# Editing a minibinder against a Vagococcus lipoyl-binding domain

The target is a lipoyl-binding domain-containing protein from Vagococcus.

Target sequence: MKKINNNQLWIKKINDTYRIGLTNVGQDDFGSVTFVMLPKIGDVLEKNDTFAELEAEKAVTELVMPCKGTVCEVNPAVVKEASALDNPVEEEAWLISISDVSEEELSALA

Starting binder: SITDEIIAAMSKEEKEELREIASKIITIIKSIQKGLRKLYHQVKAKIAKNGTPELEEKAARIYDILFILEPILNNVQRIKRKAS

All structures and outcomes here are computational predictions, not experimental measurements.

## R81→F

Problem: The template, meaning the best design so far, is initially the starting binder. How does R81→F, on its third helix, compare?

Solution: The variant scores far below the template. Binder R81 packs against target N48, hydrogen-bonds to its backbone and forms a salt bridge with target D49. Phenylalanine can make neither polar interaction, which may explain why no reliable binding arrangement emerges.

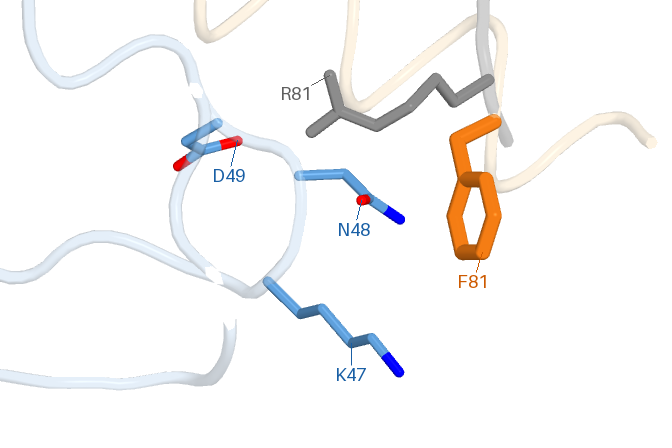
R81→F beside target K47, N48 and D49, with the old side chain gray, the new one orange and target residues blue. These views use one predicted model apiece and draw its polar contacts as dashes; only those that persist from model to model count as bonds in the text.

## N74→H

Problem: What does N74→H do, two turns earlier on helix 3?

Solution: It scores far below the template. Binder N74 rests against target D49 and hydrogen-bonds to the target's T50 backbone. Histidine's ring may not reproduce that geometry, though the variant's placement is too uncertain to tell.

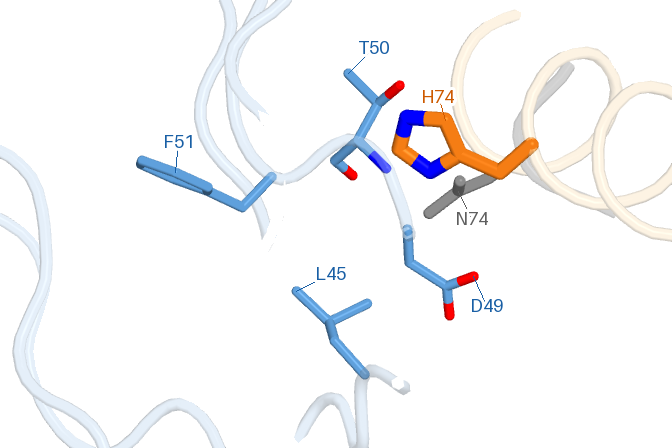
N74→H near target L45, D49, T50 and F51.

## F67→W

Problem: How does a larger aromatic ring, F67→W, fare on helix 3?

Solution: The variant scores about level with the template, so F67 stays. Both rings lie against target M37 and K40, and the extra bulk finds no new partner.

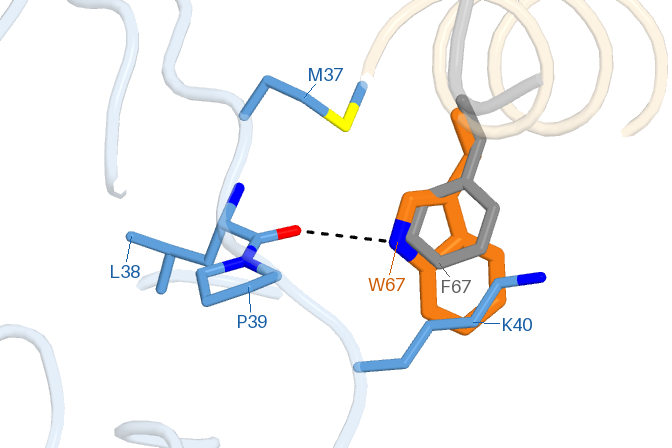
F67→W beside target M37 through K40.

## N74→S and R78→L

Problem: What follows from combining N74→S and R78→L on helix 3?

Solution: Together they score far below the template, leaving the complex poorly defined. Leucine cannot keep binder R78's salt bridge to target D49, and serine may not reach the target's T50 backbone. Either edit, or both, could be responsible.

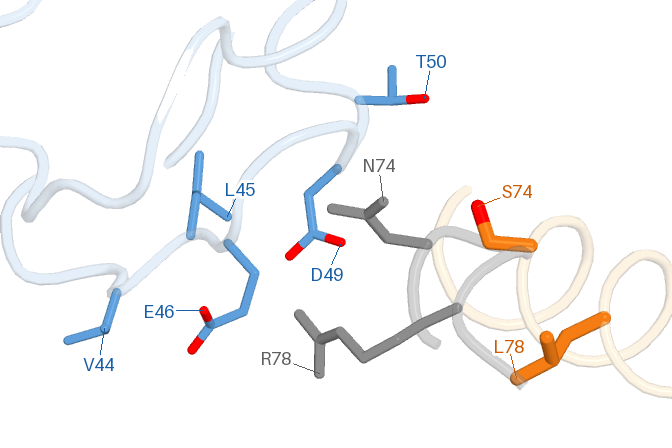
N74→S and R78→L near target E46, D49 and T50.

## Q77→R

Problem: What happens when Q77→R adds positive charge to helix 3?

Solution: The two designs score about alike, and Q77 remains. Binder Q77 hydrogen-bonds to target T50 and E62; arginine keeps the former bond and makes the latter a salt bridge. Other contacts form, but binder R81 loses its backbone bond to target N48, so the changes may offset one another.

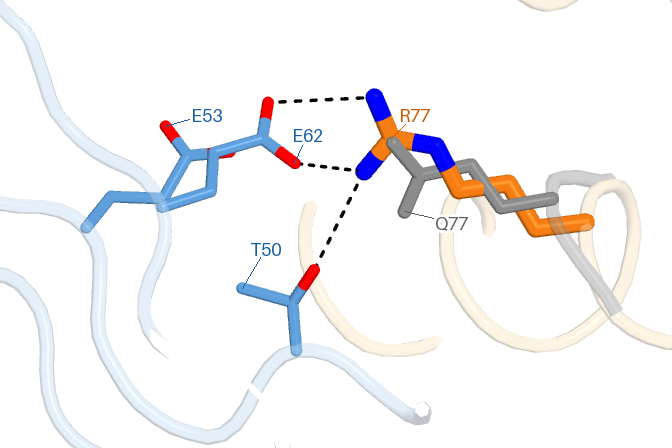
Q77→R with target T50, E53 and E62.

## N74→Y

Problem: How does the binder respond to N74→Y?

Solution: This variant scores far below the template and cannot be placed reliably. Tyrosine's long, rigid ring plausibly fits poorly where asparagine approaches target D49 and the T50 backbone.

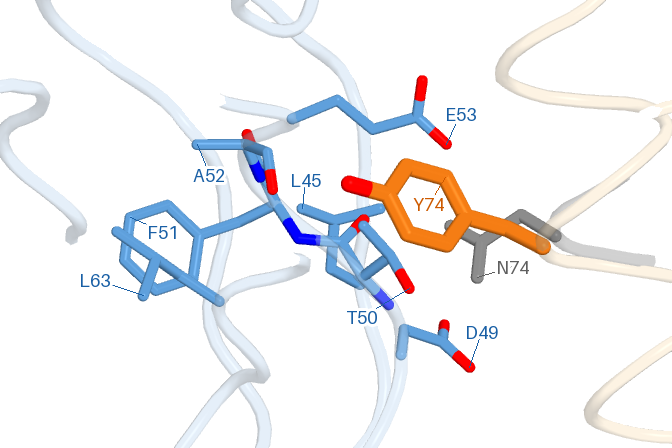
N74→Y, laid onto the earlier design's pose, near target L45, D49, T50 and F51.

## L66→V

Problem: What is the effect of L66→V, a conservative edit on helix 3?

Solution: It scores below the template. Binder L66 packs against F35 on a target strand. The shorter valine may cover that ring less well, and generally suits helices less, but no dependable structure confirms either explanation.

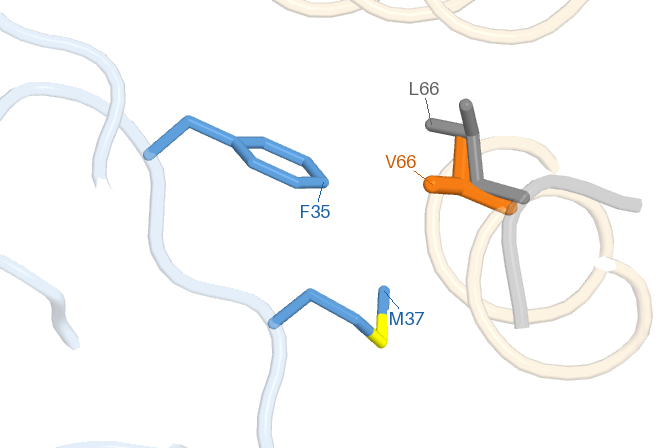
L66→V beside target F35 and M37.

## F67→Y

Problem: What comes of adding a hydroxyl through F67→Y?

Solution: The variant scores above the template and replaces it. Binder Y67 keeps the packing against target M37 and K40, adds target P39 and hydrogen-bonds to target D43, although binder Q77 loses its bond to target T50. Since tryptophan brings no gain, the hydroxyl probably matters more than size here.

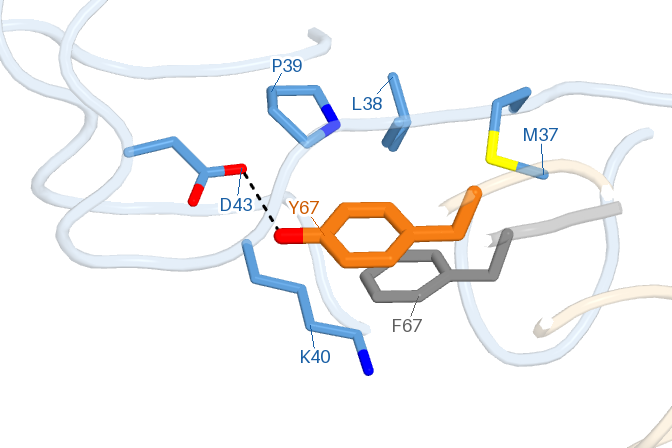
F67→Y with target M37, P39, K40 and D43.

## R78→Y

Problem: With Y67 carried forward, how does R78→Y compare?

Solution: Tyrosine scores below the template. Binder R78 lies against target E46 and pairs with target D49, whereas Y78 makes no lasting contact. Binder E70 also loses its packing against target E53. The target's acidic loop appears to prefer a flexible, positive partner.

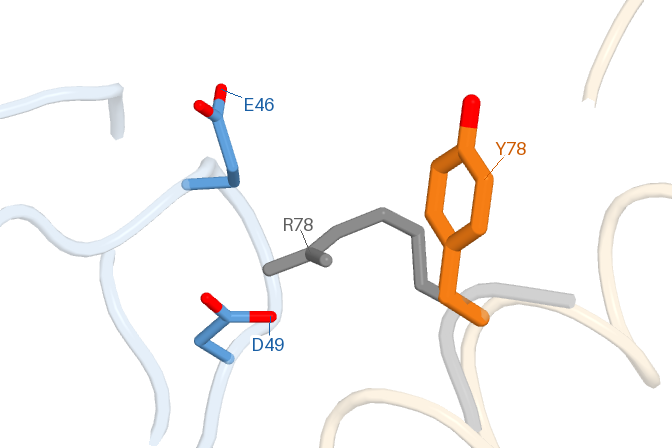
R78→Y near target E46 and D49.

## N74→Q

Problem: What happens when N74→Q lengthens the side chain but keeps its amide?

Solution: The result scores far below the template, with no trustworthy bound structure. Binder N74 fits against target D49 and T50 and bonds to the latter's backbone. In this template, the added carbon may disturb that fit.

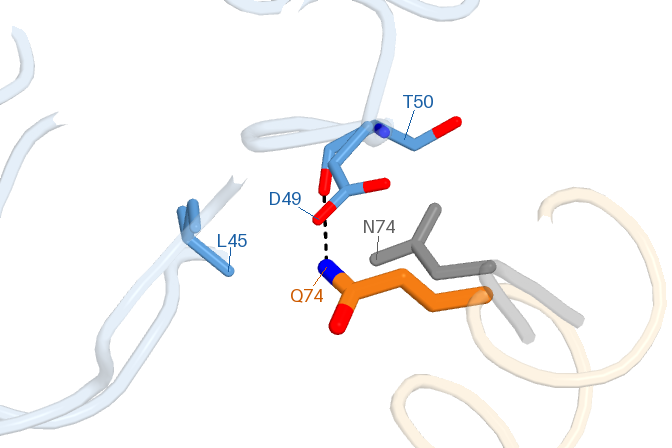
N74→Q beside target L45, D49 and T50.

## E70→F

Problem: How does trading an acid for an aromatic ring, E70→F, fare in the middle of helix 3?

Solution: It scores far above the template and is carried forward. Binder E70 touches target M37 and E53, putting like charges close together. F70 keeps both partners and also lies against target L38, P39, T50, F51 and A52. Relief of repulsion and broader packing probably both contribute.

Elsewhere, binder R78 and K82 gain salt bridges to target E46, while binder Y67 lets go of target P39 and D43.

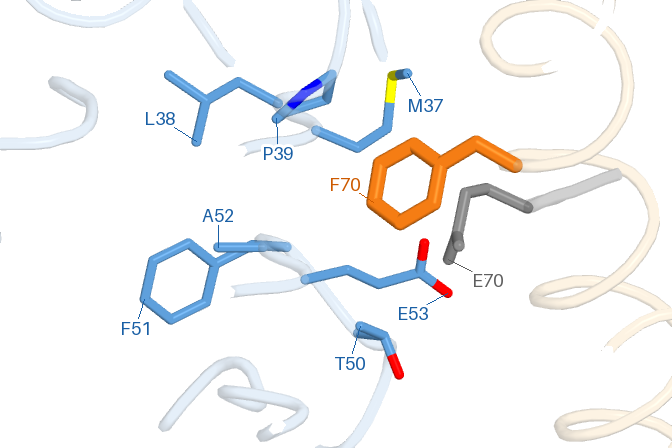
E70→F among target M37 through P39 and T50 through E53.

## Q33→R

Problem: What does Q33→R do on the binder's helix 2?

Solution: The variant scores far below the template. Glutamine's hydrogen bond to target E53 becomes a salt bridge, and binder R37 also pairs with that acid. However, binder F70 loses contact with target L38 and E53. The longer side chain may unsettle nearby packing, so added salt bridges need not improve predicted binding.

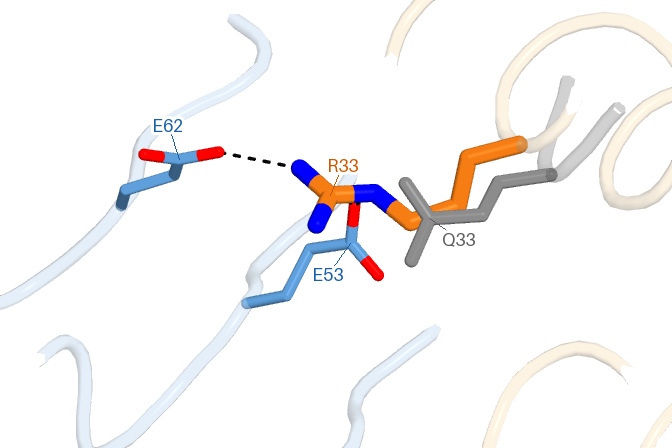
Q33→R near target E53 and E62.

## Q33→L and F70→W

Problem: How do Q33→L on helix 2 and F70→W on helix 3 fare together?

Solution: The pair scores far below the template. Leucine gives up the hydrogen bond to target E53, and tryptophan retains phenylalanine's partners except that same residue. A new salt bridge from binder R37 to target E53 apparently does not compensate. The edits' separate effects remain unknown.

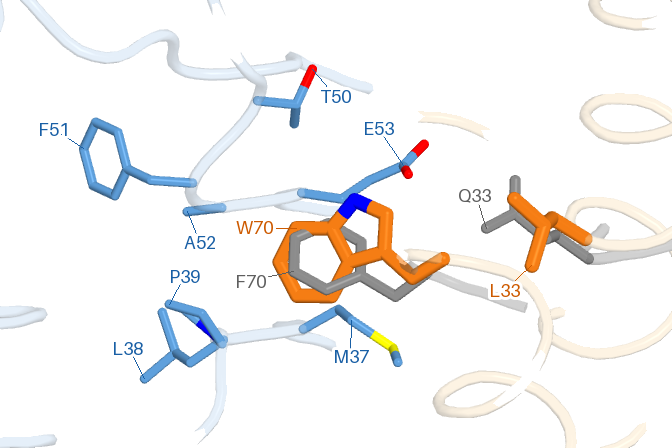
F70→W and Q33→L with target M37 through P39 and T50 through E53.

## P71→K and N74→Q

Problem: What results when N74→Q returns alongside P71→K on helix 3?

Solution: This combination scores above the template and takes its place. Binder P71 has no stable target contact, while K71 forms a salt bridge with target D43, to which binder Y67 bonds again. Removing proline may also steady the helix. Binder Q74 keeps the bond to the target's T50 backbone and packs against target D49.

Glutamine is therefore tolerated in this setting, perhaps because of binder K71, F70 or both. Neither new edit can be credited alone.

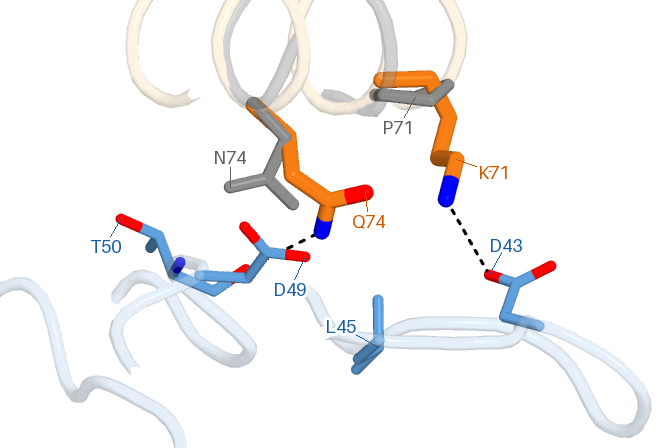
N74→Q and P71→K near target D43, L45, D49 and T50.

## L73→V and R81→V

Problem: How do two valines on helix 3, L73→V and R81→V, compare?

Solution: They score below the template. Binder L73 only grazes target E53 and E62, whereas binder R81 engages target N48 and D49. Neither valine holds a contact, and binder Q33 loses its bond to target E53. Losing arginine is a plausible cause, given R81→F, but L73→V may contribute.

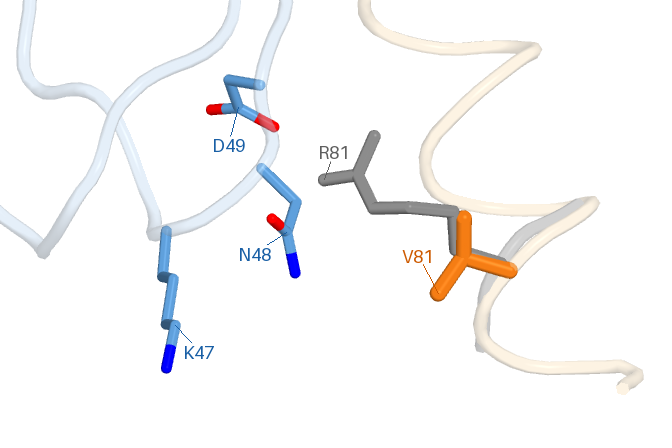
R81→V beside target K47, N48 and D49.

## Y67→F

Problem: What does the reversal Y67→F do in the current template?

Solution: It scores roughly even with the template, which keeps Y67. Phenylalanine still covers target M37, P39 and K40 but cannot hydrogen-bond to target D43. The hydroxyl may matter less now that binder K71 engages that acid.

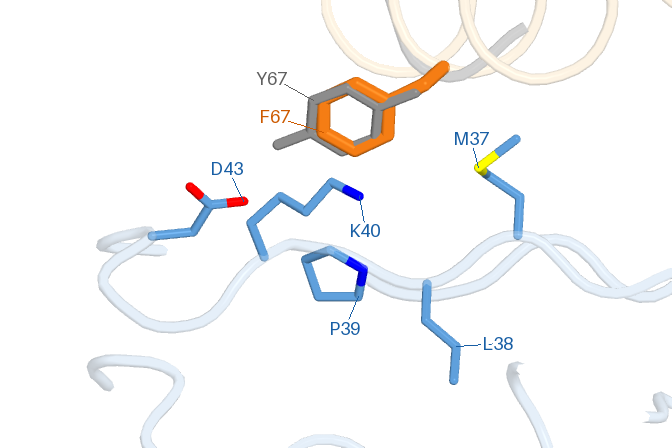
Y67→F with target M37, P39, K40 and D43.

## K82→Y

Problem: How does K82→Y fare near the binder's C-terminus?

Solution: Variant and template score about the same, so K82 stays. A hydrogen bond replaces the salt bridge to target E46, and binder R78 gains contacts with target V44 and D49. This edge of the interface seems to accept either arrangement.

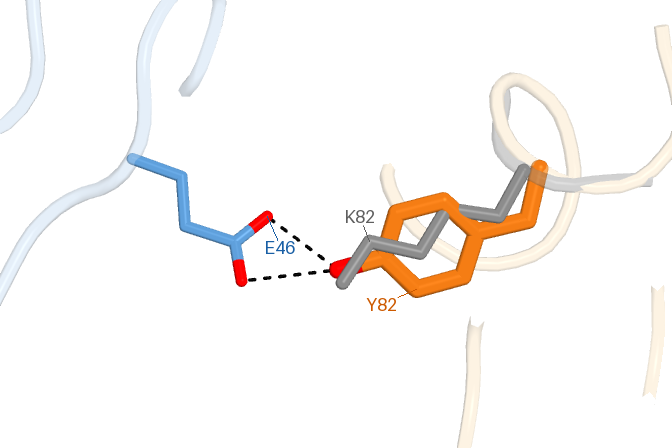
K82→Y beside target E46.

## L66→E and Q77→F

Problem: What follows from pairing L66→E with Q77→F on helix 3?

Solution: The variant scores below the template. Binder E66 merely brushes target F35 and M37, giving up leucine's packing. Binder F77 loses glutamine's hydrogen bonds to target T50 and E62 and only skims the latter. A charge facing a nonpolar patch and a nonpolar ring facing polar groups could each be costly.

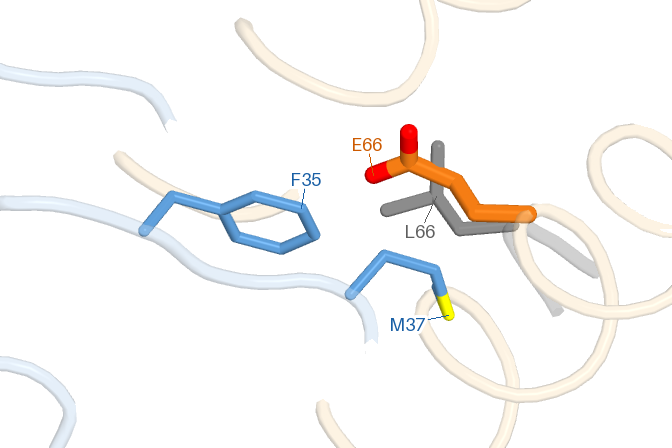
L66→E near target F35 and M37.

## What this target wants from a binder

The best design carries F67→Y, E70→F, P71→K and N74→Q. It scores far above the starting binder, and its interface is predicted with confidence.

Final sequence: SITDEIIAAMSKEEKEELREIASKIITIIKSIQKGLRKLYHQVKAKIAKNGTPELEEKAARIYDILYILFKILQNVQRIKRKAS

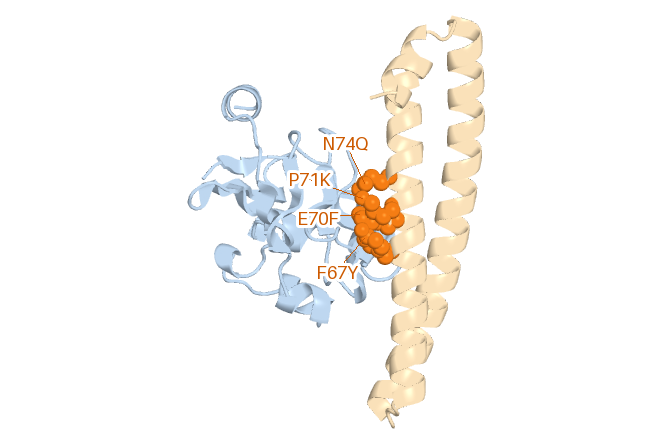
The final complex, with the target pale blue, the binder pale orange and side chains that differ from the start as orange spheres.

The predictions favor a nonpolar center on binder helix 3: leucine at 66 against target F35, an aromatic ring at 67 over target M37 and K40, and especially phenylalanine at 70, spanning target M37 to P39 and the stretch around F51.

Around that center, they favor positive binder side chains facing target acids: K71 at D43, R78 at E46 and D49, and R81 at D49. Binder position 82 accepts lysine or tyrosine, and 77 accepts glutamine or arginine. Position 74 favors an amide that reaches the target's T50 backbone, with glutamine tolerated only in the designs that also carry F70 and K71.

On helix 2, the predictions favor keeping binder Q33 opposite target E53. Binder K30, R37, Y40 and H41, with Y63 on helix 3, also contact the target's strands, but their preferences are untested.

The predictions argue against an acid at binder position 70, valine at 66, rings at 74, arginine at 33, and removing the arginines at 78 and 81.